Mutating a minibinder against carbonic anhydrase-related protein

The target is carbonic anhydrase-related protein: MADLSFIEDTVAFPEKEEDEEEEEEGVEWGYEEGVEWGLVFPDANGEYQSPINLNSREARYDPSLLDVRLSPNYVVCRDCEVTNDGHTIQVILKSKSVLSGGPLPQGHEFELYEVRFHWGRENQRGSEHTVNFKAFPMELHLIHWNSTLFGSIDEAVGKPHGIAIIALFVQIGKEHVGLKAVTEILQDIQYKGKSKTIPCFNPNTLLPDPLLRDYWVYEGSLTIPPCSEGVTWILFRYPLTISQLQIEEFRRLRTHVKGAELVEGCDGILGDNFRPTQPLSDRVIRAAFQ

The starting binder is: MSIEEIKRRIKELIDEMYRAATSEEEEDFADRLANQLVEVMQDPEYDIEDIEEMIETVEGSELSEGLNELKEELLERLRELL

This is the structural model for those sequences.
Amino acid sequence: MADLSFIEDTVAFPEKEEDEEEEEEGVEWGYEEGVEWGLVFPDANGEYQSPINLNSREARYDPSLLDVRLSPNYVVCRDCEVTNDGHTIQVILKSKSVLSGGPLPQGHEFELYEVRFHWGRENQRGSEHTVNFKAFPMELHLIHWNSTLFGSIDEAVGKPHGIAIIALFVQIGKEHVGLKAVTEILQDIQYKGKSKTIPCFNPNTLLPDPLLRDYWVYEGSLTIPPCSEGVTWILFRYPLTISQLQIEEFRRLRTHVKGAELVEGCDGILGDNFRPTQPLSDRVIRAAFQ
Amino acid sequence: MSIEEIKRRIKELIDEMYRAATSEEEEDFADRLANQLVEVMQDPEYDIEDIEEMIETVEGSELSEGLNELKEELLERLRELL
């Protein structure tokens, strides 16, 4: 009921039930160049905003990140809902999968809530974070909330230690078998507001091989409105691979409700749904590797 | 060495190359190799073409003399995967 659009609900007014709900109370936002989110969403003007450019030479090795290893304990999610909300594809997970360790407060569990996707219309751009000013074609976000401190993701947003996001960069290469369950149904949810349930989704397939789990850590924000701070970002150093055919399925998605009249100058293609990088300010990026 | 042990050693050599790099060009080179290794490790039945591509990348590199021993061992490990 409330889980699908917590970000829209925390800034925009509550969504109604089902298809005929009062969606018009939400504040519309988008990725048009020059749009100032901070005019409507004040947190977007904060000091510790995301995404950022990661300068790998300026990251500081922190061996304490290895004292308790980052520990995803994910389970297969049955009947996962996949939604086109006009801004991204969301995979909502209903099974209790938890993340702990690494930079997270000792003894705390962070519950995996959803996976979101950001991609370019072309292969030279699409990620939100950049590494040494280079973008990847896509970036995935595994969004977790601190279930030790809070009772829901809505309560955790904007709170210290409230949200943890694993970012996975994606390059073009071989097909990703785990993401095939999502990419196979994207044409069924081509338009904004469409959803489909997939019978089985295993979030472990999004994690890199254990040998490839070097990561950076920094403190930032949500990268979509309301851009709330209090987010621990965990960015794996090495990208996943998807096929050109798989990313083309994302590029067939639309930003609008089926049959809607397009605004002049807008082609309605969903893509380039990444926020520009934000100043690092006085933050320090830590590395869990030398 | 088992295939898994060889892959682990390749990763270690790439990390050593990254740490020993004296320029952004050498760091970028190590990062490119690591990304190519992702292709190898994402599929338990790796393609020989991916290994050959990594070998070509390493053989075509112009590395400082301090990296020559790492380059030579890396080629040896990669050839063991052919």

All structures here are modelled, so every effect on binding is a prediction and not a measurement.

1. Our template, the best design so far, is at first the starting binder. Its Asp15, in helix 1, forms a salt bridge with target Arg237 but lies near the like-charged target Asp214. Is Asp15 to Val predicted to be an improvement? No, it is a step backward, and Asp stays. Valine only grazes target Arg237 and Tyr238, although binder Lys11 gains a hydrogen bond to the backbone of target Leu211. The salt bridge is probably worth more than the repulsion costs.

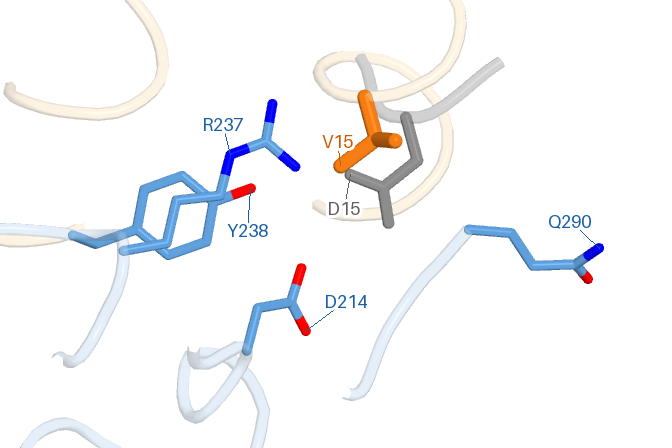
Asp15 to Val, with the old side chain gray, the new one orange, and target Asp214, Arg237, Tyr238 and Gln290 blue. These views use one predicted model apiece and draw its polar contacts as dashes; the description keeps to bonds found in a majority of the models.

2. Binder Tyr18, also in helix 1, hydrogen-bonds to target Ser56. Does Tyr18 to Phe help or harm predicted binding? Neither, really, so the template stands. Phenylalanine loses that bond and just brushes target Arg237, which suggests that the hydroxyl contributes little.

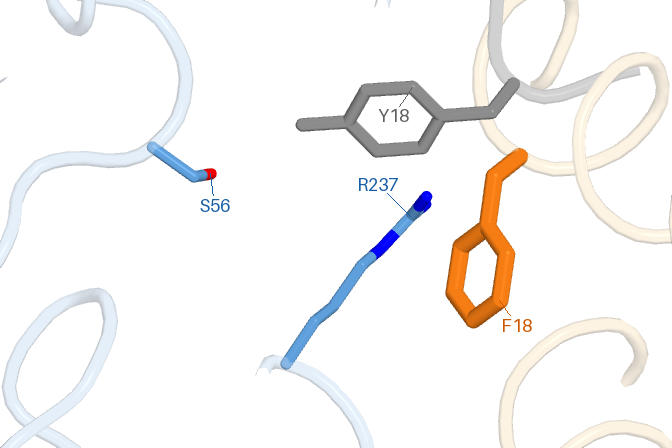
Tyr18 to Phe, with target Ser56 and Arg237.

3. In helix 2, binder Asn35 makes a backbone hydrogen bond with target Gln171 and rests against target Pro239. What should we expect from Asn35 to Phe? Binding is likely improved, and this mutant becomes the template. The ring makes only light contact with target Gln171, so the contacts at this stage do not explain the gain.

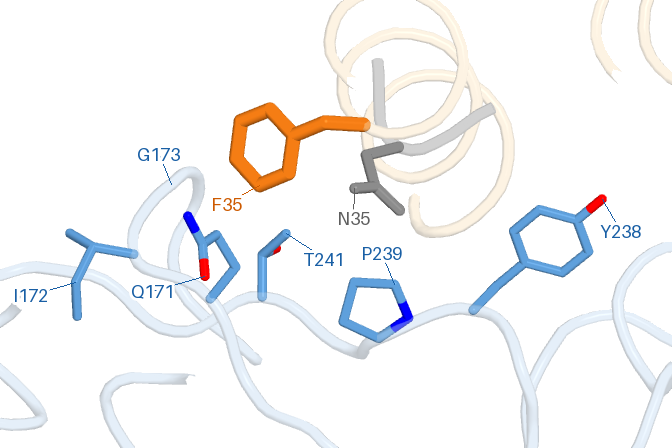
Asn35 to Phe, with target residues including Gln171, Tyr238, Pro239 and Thr241.

4. Further along helix 2, binder Gln42 hydrogen-bonds to the backbone and side chain of target Thr241. Is the Gln42 to Ala mutant predicted to beat the template? Yes, and we carry it forward. Alanine has no lasting contact with the target. Perhaps those bonds do not repay the cost of holding a flexible, polar side chain still and stripping away its water.

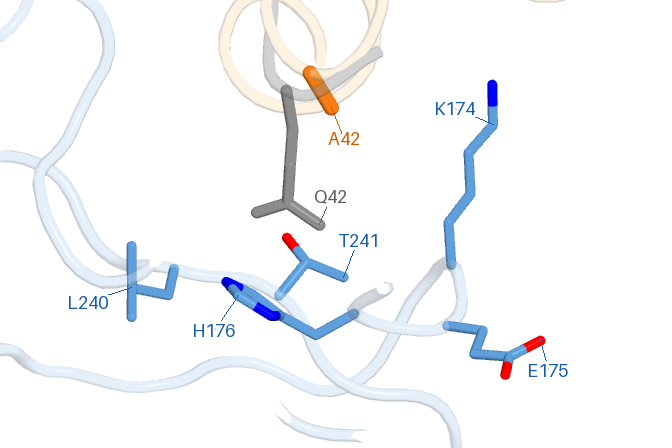
Gln42 to Ala, with target residues including Lys174, Leu240 and Thr241.

5. Binder Ser2 sits in a loop and has no stable contact with the target. Is Ser2 to Thr a help or a hindrance? Neither, by the prediction, and Ser remains. Threonine finds no partner either, so the interface probably does not feel its extra methyl group.

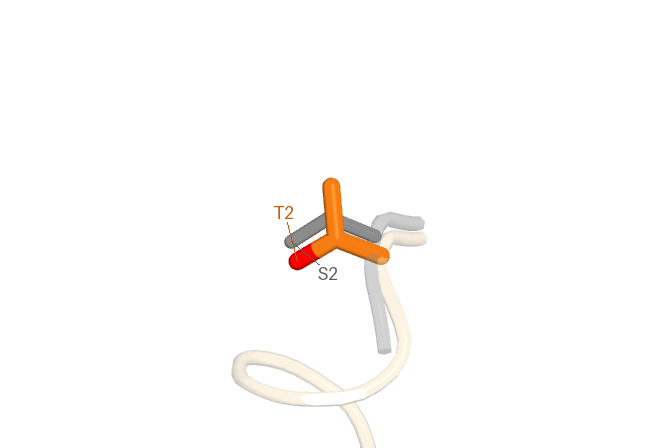
Ser2 to Thr, with no target residue near enough to draw.

6. Binder Glu39, in helix 2, lies against target Lys174 and hydrogen-bonds to its backbone. How is Glu39 to Ser expected to fare? Binding is likely impaired, so we keep Glu. Serine loses hold of the target. Elsewhere, binder Ala21 and Phe35 gain backbone hydrogen bonds with target Arg57 and Gln171 respectively, while binder Arg8 leaves target Leu211. Serine seems too short to replace glutamate, whose charge may also suit the nearby lysine.

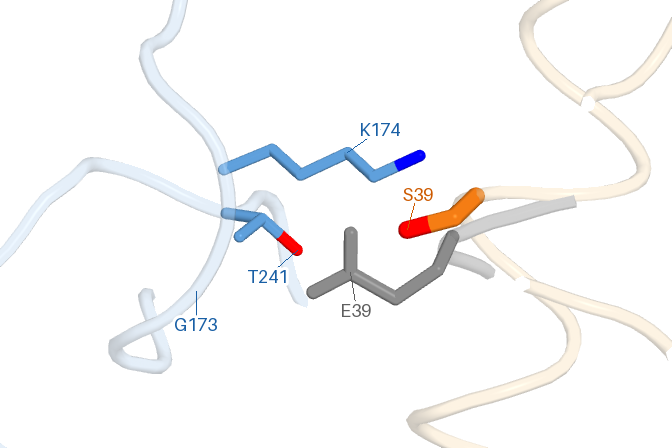
Glu39 to Ser, with target Gly173, Lys174 and Thr241.

7. Now take three binder mutations together: Glu53 to Lys in helix 3, and Glu69 to Asp and Leu70 to Pro in helix 4. None of the old residues steadily touches the target. Is this mutant predicted to be better? Yes, an improvement, and all three enter the template. The new residues do not engage the target either, but binder Phe35 now leans on target Thr241. The effect may be indirect, and we cannot credit any one mutation.

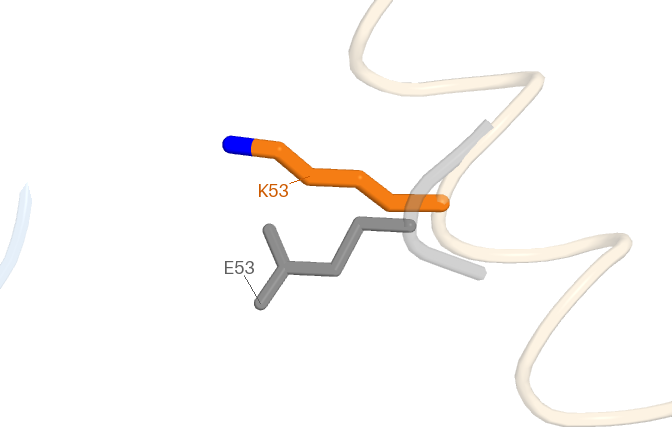
Glu53 to Lys, with no target residue close enough to show.

8. Binder Glu27, in helix 2, forms a salt bridge with target Arg57. Does Glu27 to Gln help or harm? It harms predicted binding and is dropped. Glutamine only skims target Arg57. Among other shifts, binder Phe35 trades target Thr241 for Phe136, and binder Val38 loses target Tyr238. Since glutamine is about the size of glutamate, the missing charge is the likely cause.

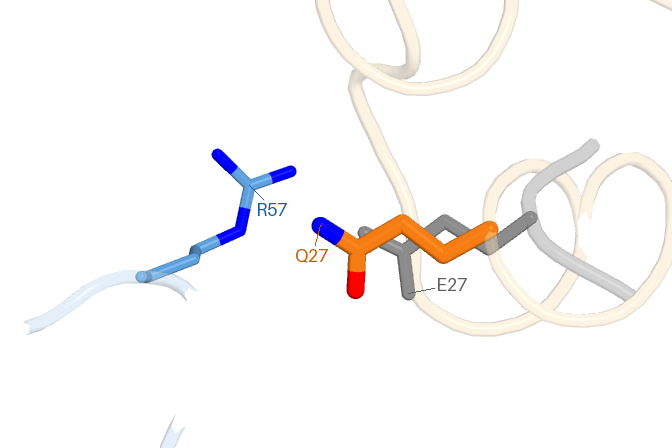
Glu27 to Gln, with target Arg57.

9. Stay with binder Glu27 and its bridge to target Arg57. What is the expected outcome of Glu27 to Pro? Binding is likely to be greatly impaired, and Glu again stays. Proline makes no sustained target contact, and other losses include the salt bridge from binder Asp47 to target Lys174. Besides removing the charge, proline lacks a backbone amide hydrogen and may distort the helix, which could explain the larger penalty.

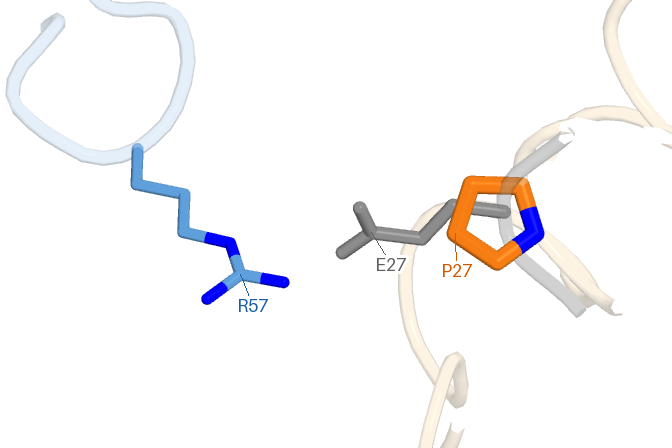
Glu27 to Pro, with target Arg57.

10. In the present template, binder Tyr18 lightly touches target Ser56, Arg57, Asn132 and Arg237. Would Tyr18 to Arg be an improvement? No, the prediction is a step backward, and Tyr is retained. The new arginine presses against target Arg237, bringing two positive charges together. Repulsion would explain why this position accepts neutral phenylalanine more readily.

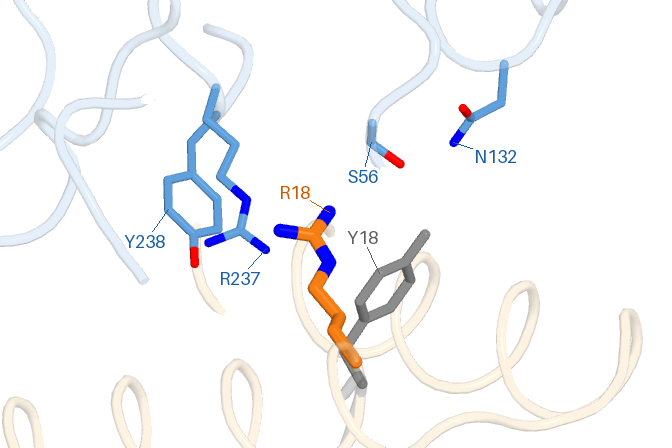
Tyr18 to Arg, with target Ser56, Asn132, Arg237 and Tyr238.

11. Consider Met17 to Phe, Glu27 to Tyr and Phe35 to Asn in combination. Binder Met17, in helix 1, has no regular target partner, Glu27 pairs with target Arg57, and Phe35 rests on target Gln171 and Thr241. Does the set help or harm? It harms computed binding, and none of it is kept. Binder Phe17 stays off the target, Tyr27 lies against target Arg57 without a salt bridge, and Asn35 scarcely reaches target Gln171 and Pro239. Earlier mutants cast suspicion on positions 27 and 35, but this one cannot separate the effects.

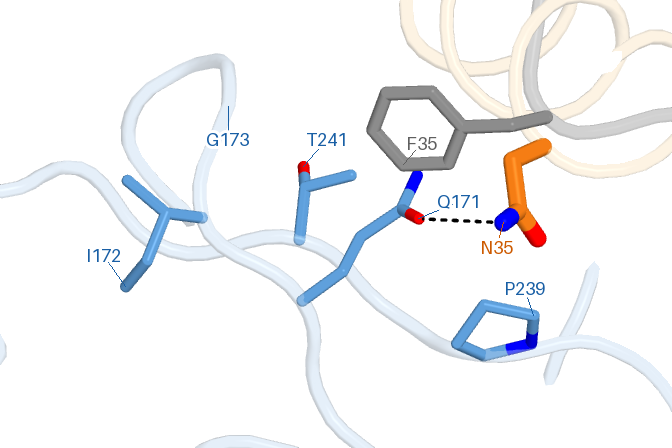
Phe35 to Asn, with target residues including Gln171, Pro239 and Thr241.

12. Binder Ala34, in helix 2, sits against target Tyr238. What do we expect of Ala34 to Gly? Binding is likely improved, giving a new template. Glycine hardly meets target Tyr238, but binder Asp31 gains a salt bridge with target Arg237, while binder Lys11 and Phe35 settle against target Leu212 and Phe136 respectively. Hydrogen bonds from binder Asp15 and Arg19 are lost, as is the packing of Phe35 against target Gln171. Glycine usually destabilizes a helix, but here removing the methyl may let the binder seat differently around the tyrosine.

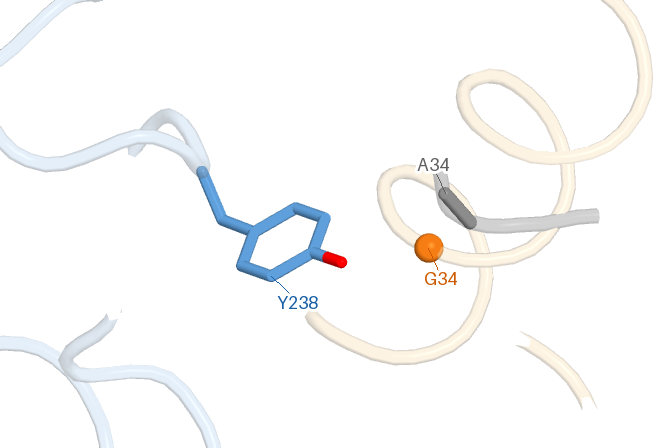
Ala34 to Gly, with target Tyr238.

13. One turn along, binder Leu37 nestles against target Leu212. Is Leu37 to Trp predicted to improve on the template? No, it is a large step backward, and Leu stays. Despite its size, tryptophan makes only glancing contact with target Leu212. Its broad, rigid ring probably fits poorly into the space that leucine fills.

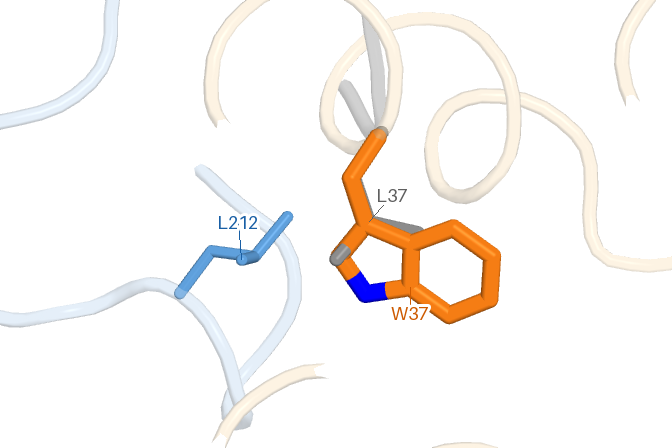
Leu37 to Trp, with target Leu212.

14. In helix 2, binder Glu27 and Asp28 form salt bridges with target Arg57 and Lys134 respectively, and binder Gly34 grazes target Tyr238. Do Glu27 to Tyr, Asp28 to Glu and Gly34 to Ala together help or harm? They harm predicted binding, leaving the template unchanged. Tyr27 touches target Arg57 without the charge pairing, Glu28 keeps the bridge to target Lys134, and Ala34 again rests on target Tyr238, while binder Lys11 loses target Leu212. Positions 27 and 34 are plausible causes, given the single mutants, but neither is isolated here.

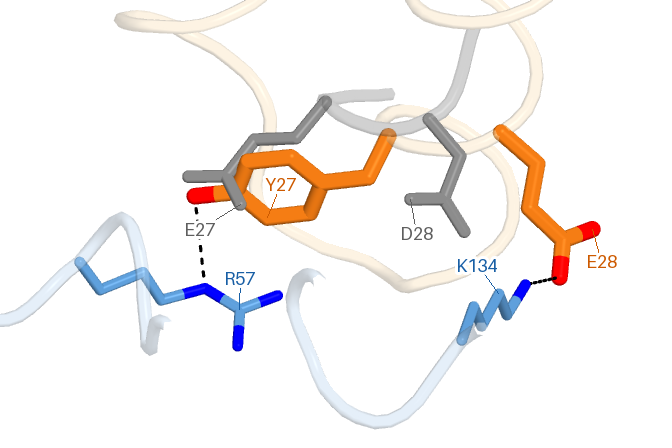
Glu27 to Tyr and Asp28 to Glu, with target Arg57 and Lys134.

The best design overall is mutant 12, which carries Ala34 to Gly, Asn35 to Phe, Gln42 to Ala, Glu53 to Lys, Glu69 to Asp and Leu70 to Pro. It is predicted to bind far better than the starting binder, and its interface is modelled with confidence.

Its sequence is: MSIEEIKRRIKELIDEMYRAATSEEEEDFADRLGFQLVEVMADPEYDIEDIEKMIETVEGSELSEGLNDPKEELLERLRELL

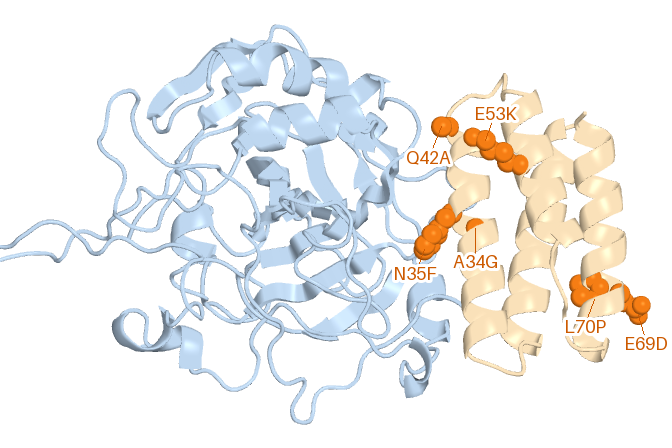
The final complex, with the target pale blue, the binder pale orange, and side chains that differ from the start as orange spheres.

So what does this target want from a binder? The predictions favor acidic side chains facing its basic ones, most clearly binder Glu27 opposite target Arg57, Asp15 opposite target Arg237, and Glu39 alongside target Lys174. The final model also pairs binder Asp28 with target Lys134, Asp31 with target Arg237, and Asp47 and Asp50 with target Lys174, though none of these is tested alone.

They also favor nonpolar side chains that fit: binder Phe35 against target Phe136, Tyr238 and Pro239, and binder Leu37 against target Leu212, where binder Val38 and Met41 join it. Small residues are preferred at binder positions 34 and 42, and a neutral aromatic ring serves at 18. The changes they disfavor are removing the acids at binder positions 15, 27 or 39, placing arginine at 18 and, above all, putting proline at 27 or tryptophan at 37.